Designing a minibinder for a Maribacter response regulator receiver domain-containing protein

Target sequence: MIQTIAIIDDDDIYRFASKRIINATNRTKNIQTYSNGEKAINFFEENLGHPHNLPDIIFLDLNMPIIDGWQFLDMFKLLKPKINKNIPIYIFSSSINPDDLIASKQIEEVSNYLVKPITEEKFLNIIDNLEIS

Starting binder sequence: RNWEIVQKYLKYFIEVARKVLKERYEDGEDGEDFLEDNEDIGEKFWEFFKEALGDILSKEEFRELFRKYLQ

Here is the predicted structure of the unmutated complex.
């Protein structure tokens, strides 16, 4: 059982459908959704002293307007030293871009790069691997 | 035989579709613009359906069922 998952995606269909699918597994207690990376970063900054309010896992879309996923990762890297827990990030992208895949592997905070959309199977595989480790 | 899992996903997608439509058209918009403005909804749910269930339905069969259930 995961306490909190954050979904960061500008697309309302993907955001709400992903939330509904993940909730249907009954493997998470709370799902935060953010329509852009700036909103997510602002919430995290406001809650640095309250790690129980911060997500345990982040699902991140790369292609967002204003603050894209790469810019979110840069900002999150600056916040990470102030966060008292490990927060793995799973990138979900509309398609596999070889350059993006290679770049994502260089980022310590990113645990995997996956193709949208999320499914019950993809989610359960992620959760089961985390529980093992 | 696999009909239960198809109906489960259609139920999820209808729930989400109604929420999204309510938020996009909070003031109760009507008419033909509704269908044209929301063609992306069916396409994105097809992506979710196909990724979860593979080739249980064709794209056209999915669109027909989704449209029927949405009404």

Every structure and binding outcome here is a computed prediction, and nothing has been measured.

Round 1. Problem: Does changing glutamate 51 to lysine make this a better binder? Solution: No, it is predicted to be far worse than the baseline, the best design so far. On the binder's second helix, Glu51 rests against target Pro117 and Thr119 and forms a salt bridge with target Lys122. The variant has no reliable docking position, probably because charge attraction becomes repulsion. The starting design stays.

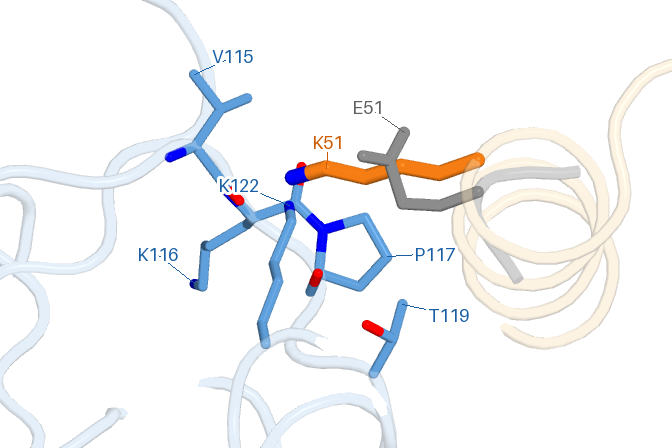
Glutamate 51 to lysine, overlaid on the earlier pose near target Pro117, Thr119 and Lys122, with the old side chain gray, the new one orange and target residues blue. The close-ups each come from a single predicted structure, whose polar contacts are dashed; only those that persist from model to model count as bonds in the text.

Round 2. Problem: If I change phenylalanine 13 to tyrosine, does binding go down? Solution: Yes, predicted binding drops sharply, and Phe13 stays. This first-helix binder residue has no consistent target contact, so the contacts do not explain why an added hydroxyl leaves the complex uncertain.

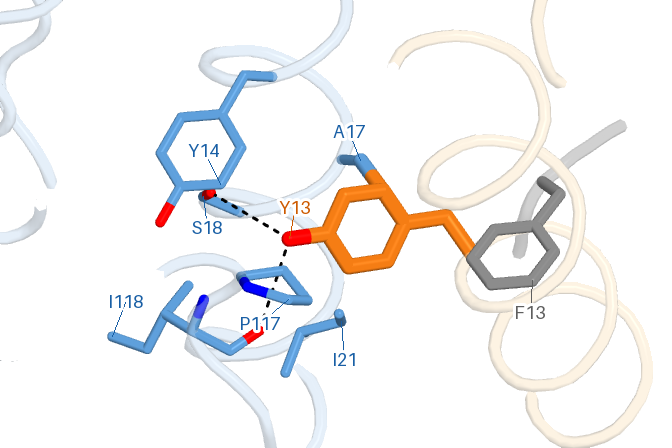
Phenylalanine 13 to tyrosine, with target Tyr14, Ala17 and Ile21.

Round 3. Problem: Is binding enhanced by combining valine 20 to alanine, asparagine 38 to isoleucine and phenylalanine 45 to threonine? Solution: Yes, predicted binding is enhanced, and this becomes the baseline. On the binder's first helix, Val20 touches target Asp12, Ile13 and Phe16, while Ala20 keeps only Phe16. On the second, Thr45 just grazes the Ile13 that Phe45 leans on, and position 38 makes no lasting contact either way. Binder Phe13 now reaches target Ile21, and binder Val16 trades target Arg20 for Ile13. Smaller side chains may let the helices settle differently, but no single replacement can be credited.

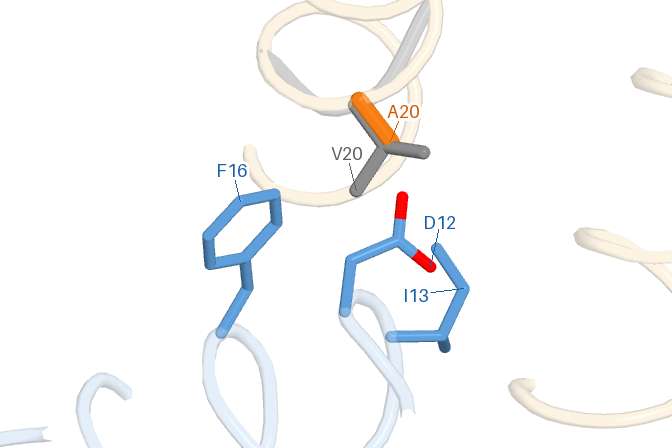
Valine 20 to alanine, with target Asp12, Ile13 and Phe16.

Round 4. Problem: I'm worried that changing tyrosine 12 to isoleucine might wreck binding. Should I be? Solution: No, it is predicted to enhance binding, and Ile12 joins the baseline. On the binder's first helix, Tyr12 lies against target Arg20 and Ala24, whereas Ile12 touches only Arg20. A compact hydrophobic group may fit the arginine's carbon chain better than a ring does.

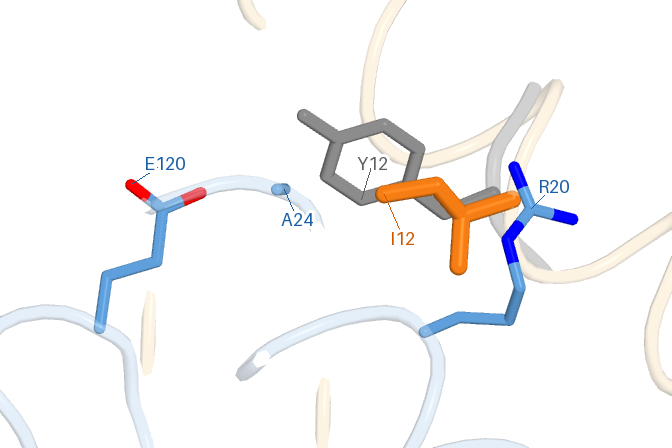
Tyrosine 12 to isoleucine, with target Arg20, Ala24 and Glu120.

Round 5. Problem: Would isoleucine 5 to arginine, lysine 19 to glutamate and lysine 44 to arginine together count as affinity maturation? Solution: No, they erode predicted affinity and are dropped. On the binder's first helix, position 5 stays clear of the target, and Glu19 keeps the Phe16 contact while adding a salt bridge to target Arg20. On the second, Arg44 retains lysine's salt bridge to target Asp11 and its Ile13 contact, but loses the packing against Asp11 and Tyr14. Binder Glu23 also comes near the like-charged target Asp12. These costs may outweigh the new bridge.

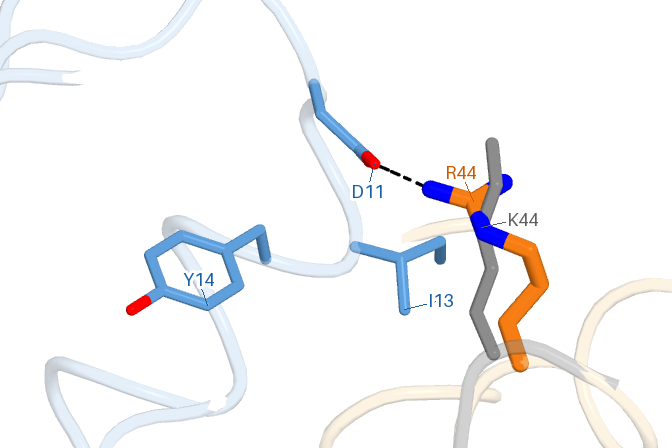
Lysine 44 to arginine, with target Asp11, Ile13 and Tyr14.

Round 6. Problem: Does phenylalanine 13 to tyrosine make the current baseline a better binder? Solution: No, a much worse one in the prediction, so it is set aside. Binder Phe13 now brushes target Ala17 and Ile21, and the tyrosine variant again docks unreliably. A hydroxyl may be unwelcome in these nonpolar surroundings, or may disturb the binder's own core.

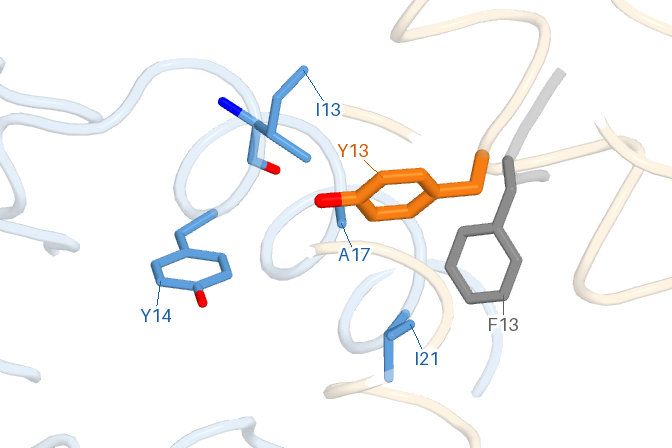
Phenylalanine 13 to tyrosine, overlaid on the earlier pose near target Ala17 and Ile21.

Round 7. Problem: If I change only lysine 44 to arginine, does binding go down? Solution: Yes, modelled binding falls steeply, and Lys44 stays. Binder Lys44 lies along target Asp11, Ile13 and Tyr14, pairing its charge with Asp11. Arginine keeps the charge but yields no convincing complex, suggesting that lysine's slender shape matters too. The contacts do not explain why round 5, which includes this replacement, fares less badly.

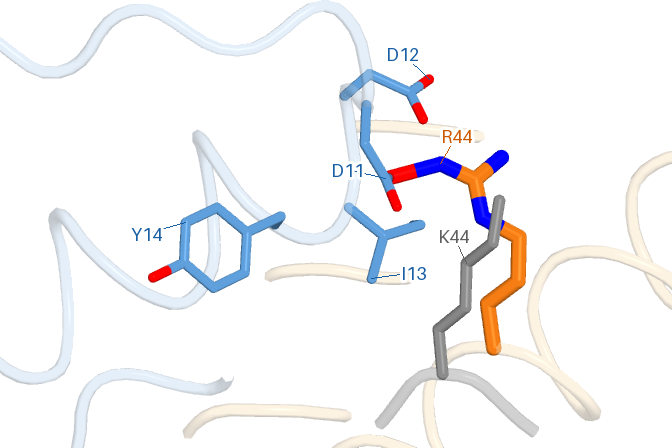
Lysine 44 to arginine, with target Asp11, Asp12, Ile13 and Tyr14.

Round 8. Problem: Is binding enhanced by the phenylalanine 48 to threonine variant? Solution: No, predicted binding is greatly diminished, and the baseline stands. From the binder's second helix, Phe48 nestles among target Tyr14, Ala17, Ile21 and Pro117. The variant cannot be placed with confidence, probably because small, polar threonine leaves this hydrophobic patch unfilled.

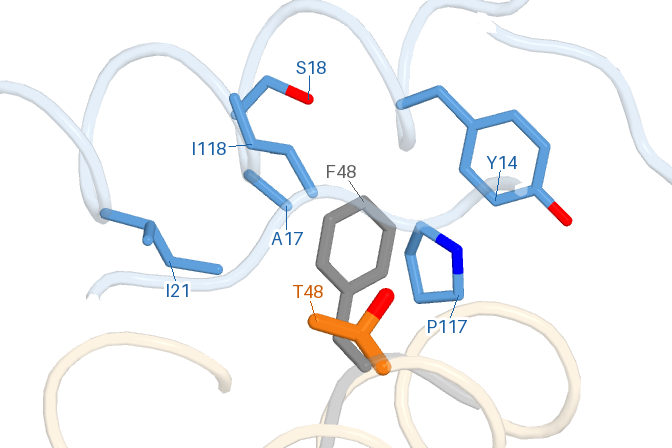
Phenylalanine 48 to threonine, overlaid on the earlier pose near target Tyr14, Ala17, Ile21 and Pro117.

Round 9. Problem: Should I worry that arginine 24 to methionine might wreck binding? Solution: Yes, binding is predicted to worsen greatly, so Arg24 is kept. This first-helix binder residue forms a salt bridge with target Asp12. Methionine is long but uncharged, and losing that pairing plausibly explains why no dependable arrangement emerges.

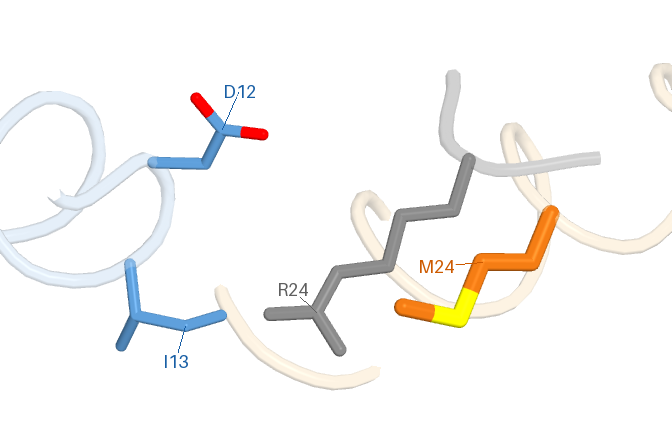
Arginine 24 to methionine, with target Asp12 and Ile13.

Round 10. Problem: Would glutamate 51 to aspartate be considered an affinity-maturing change? Solution: No, it severely erodes computed affinity and is discarded. Binder Asp51 still touches target Pro117 but loses Thr119 and the Lys122 salt bridge. The hydrogen bond from binder Tyr9 to target Glu120 and the bridge from binder Lys44 to target Asp11 also vanish. Aspartate has the same charge but seems too short for this site.

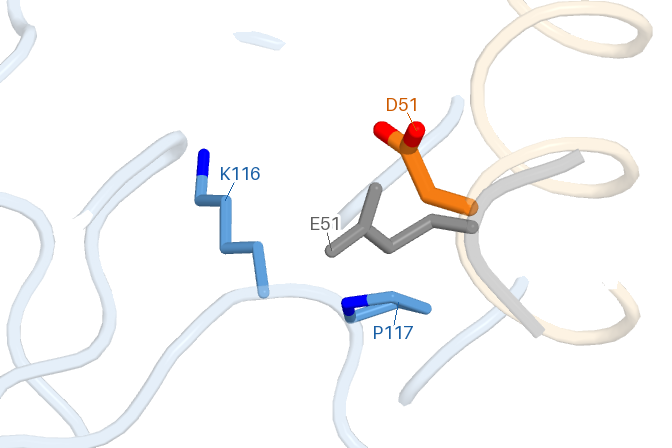
Glutamate 51 to aspartate, with the old binder overlaid on the new pose near target Lys116 and Pro117.

Round 11. Problem: Does phenylalanine 13 to tryptophan make a better binder? Solution: No, the prediction is far worse, and Phe13 remains. Binder Phe13 only skims target Ala17 and Ile21, yet with tryptophan the docking becomes uncertain. Since tyrosine also fares badly, the position may have no room for a larger or more polar ring.

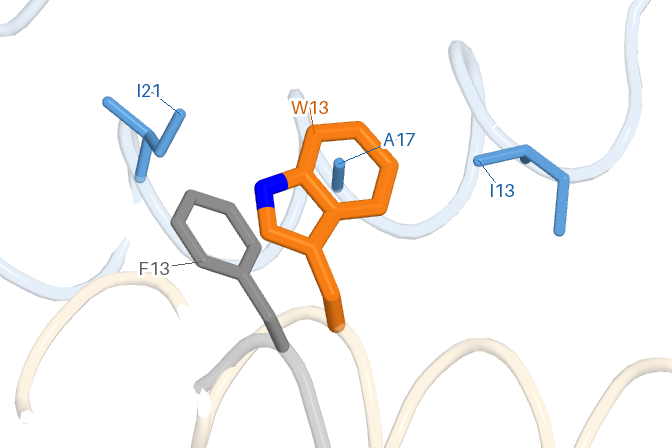
Phenylalanine 13 to tryptophan, with target Ile13, Ala17 and Ile21.

Round 12. Problem: If I change isoleucine 41 to tryptophan, does binding go down? Solution: Yes, it is predicted to drop a long way, so the baseline is unchanged. On the binder's second helix, Ile41 makes a hydrophobic contact with target Ile13. The variant finds no trustworthy fit, perhaps because its bulky ring crowds that spot.

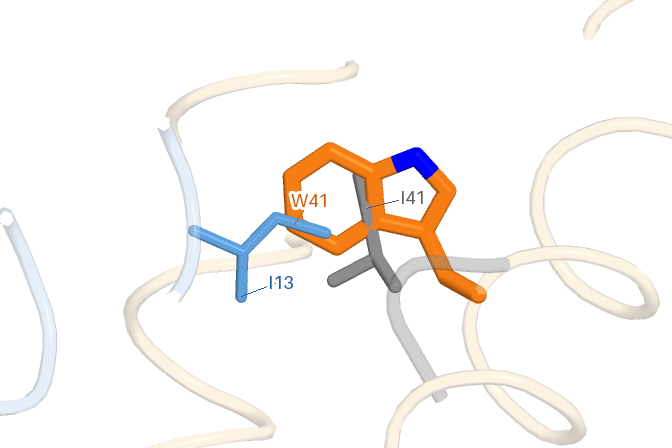
Isoleucine 41 to tryptophan, with target Ile13.

Round 13. Problem: Is binding enhanced by combining tyrosine 9 to leucine, glutamate 15 to lysine and lysine 44 to glutamate? Solution: No, modelled binding is heavily diminished, and none is kept. Leucine cannot make the hydrogen bond from first-helix Tyr9 to target Glu120. The other replacements reverse the binder's charges in its salt bridges to target Arg20 and Asp11. Any of these could explain the lack of a credible complex.

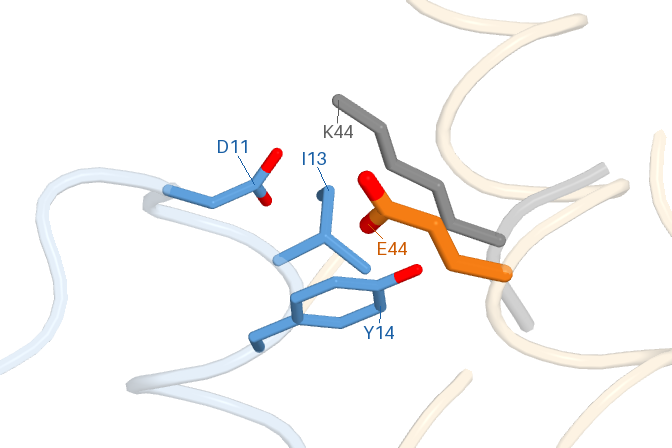
Lysine 44 to glutamate, overlaid on the earlier pose near target Asp11, Ile13 and Tyr14.

Round 14. Problem: Might isoleucine 5 to arginine, valine 16 to threonine and lysine 44 to arginine together wreck binding? Solution: Yes, predicted binding worsens greatly, and the baseline holds. Binder position 5 still has no regular partner, and first-helix Thr16 keeps valine's contacts with target Ile13, Phe16 and Ala17, though it brings a hydroxyl to this nonpolar patch. Binder Arg44 bridges to target Asp11 but loses Tyr14. Binder Tyr9 gains packing against target Glu120, while binder Glu51 loses its packing against Lys122. Arg44 alone is already very costly, so threonine's share is unknown.

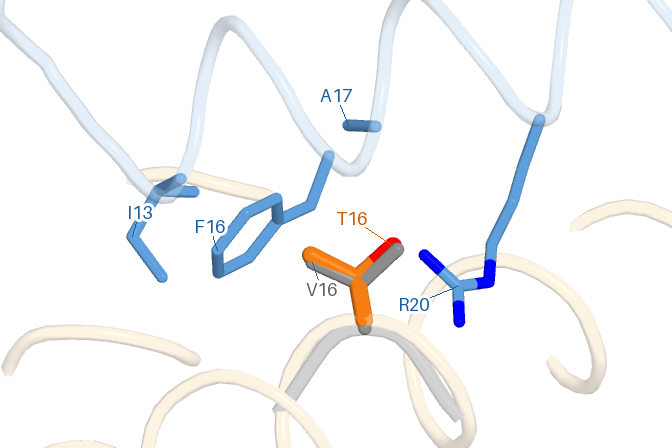
Valine 16 to threonine, with target Ile13, Phe16, Ala17 and Arg20.

Round 15. Problem: Would valine 16 to tyrosine count as affinity maturation? Solution: No, expected affinity erodes badly, and Val16 stays. Binder Val16 tucks against Ile13, Phe16 and Ala17 on a target helix. Tyrosine is probably too large for that space, leaving the binding geometry unresolved.

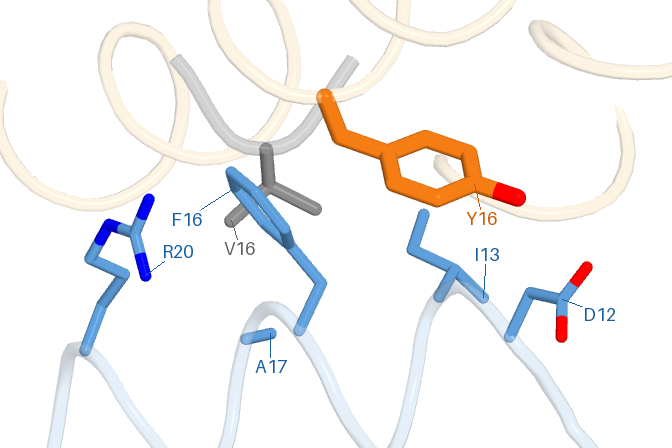
Valine 16 to tyrosine, with target Ile13, Phe16 and Ala17.

Round 16. Problem: Does lysine 44 to histidine make a better binder? Solution: No, a far worse one by prediction, so it is not adopted. Binder His44 still touches target Ile13, but loses Tyr14 and offers Asp11 a hydrogen bond in place of a salt bridge. Binder Glu51 also stops packing against target Lys122. Shorter and mostly neutral, histidine appears to lack lysine's reach and charge.

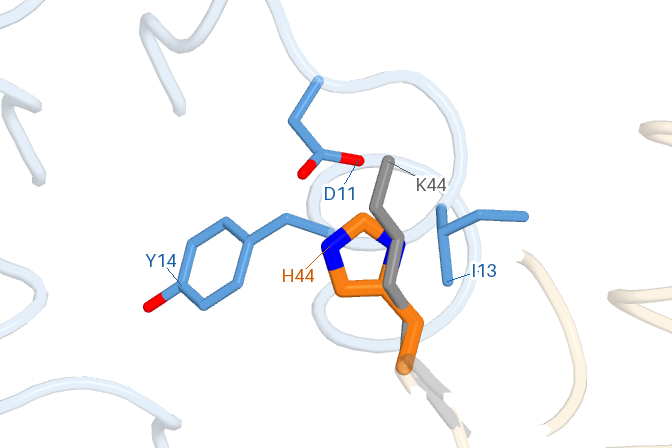
Lysine 44 to histidine, with target Asp11, Ile13 and Tyr14.

Round 17. Problem: If I combine lysine 19 to glutamate, glutamate 23 to lysine and phenylalanine 48 to aspartate, does binding go down? Solution: Yes, predicted binding plunges, and all are dropped. Binder Lys19 and Glu23 flank target Phe16 from the first helix, and binder Phe48 fills the patch beside target Ile21 and Pro117. The variant has no clear bound position. Putting a charge in that hydrophobic patch is a likely cause, in line with round 8, though it is not tested alone.

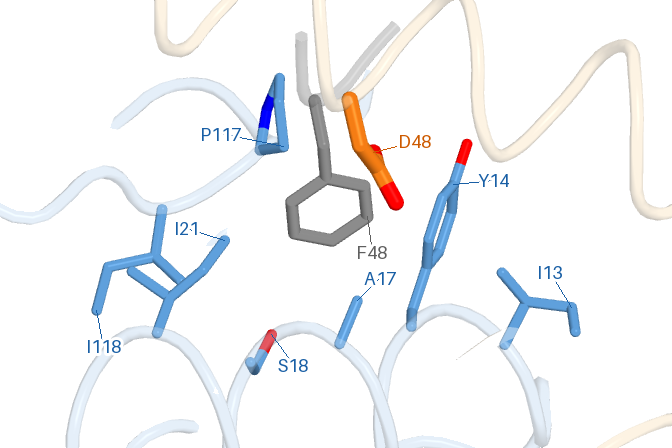
Phenylalanine 48 to aspartate, overlaid on the earlier pose near target Tyr14, Ala17, Ile21 and Pro117.

Round 18. Problem: Is binding enhanced by the lysine 44 to tyrosine variant? Solution: No, computed binding is much diminished, and Lys44 stays. The variant gives no reliable complex. A rigid, neutral ring cannot form the salt bridge to target Asp11, and presumably cannot follow lysine's path along Ile13 and Tyr14.

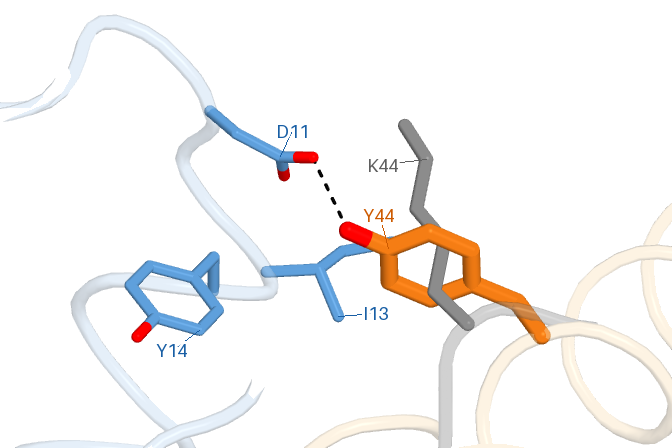
Lysine 44 to tyrosine, with target Asp11, Ile13 and Tyr14.

The best design overall comes from round 4, and carries tyrosine 12 to isoleucine, valine 20 to alanine, asparagine 38 to isoleucine and phenylalanine 45 to threonine. It is predicted to bind far better than the starting design, with a confidently modelled interface.

Final binder sequence: RNWEIVQKYLKIFIEVARKALKERYEDGEDGEDFLEDIEDIGEKTWEFFKEALGDILSKEEFRELFRKYLQ

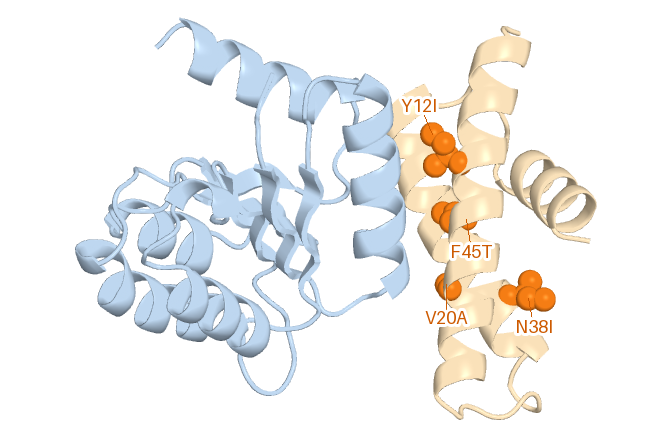
The whole final complex, with the target pale blue, the binder pale orange and side chains that differ from the start as orange spheres.

What does this target want from a binder? The predictions favor a closely fitted hydrophobic center. Binder Phe48 supplies a large nonpolar ring for target Tyr14, Ala17, Ile21 and Pro117, while compact Val16 and Ile41 meet target Ile13. Isoleucine is preferred over tyrosine at binder position 12, beside target Arg20. Ala20 and Thr45 are favored only as a group with Ile38.

Around that center, the predictions favor complementary charges of matching length and shape: binder Lys44 for target Asp11, Arg24 for Asp12 and Glu51 for Lys122. The model also pairs binder Glu15 with target Arg20, Lys8 and Tyr9 with Glu120, and Glu47 with Tyr14, though none of these is tested alone.

They argue against bulky rings at binder positions 16 and 41, small polar residues at 48, and tyrosine or tryptophan at 13, despite its light target contact. They also disfavor removing or reversing the paired charges, and even the charge-preserving replacements lysine 44 to arginine and glutamate 51 to aspartate.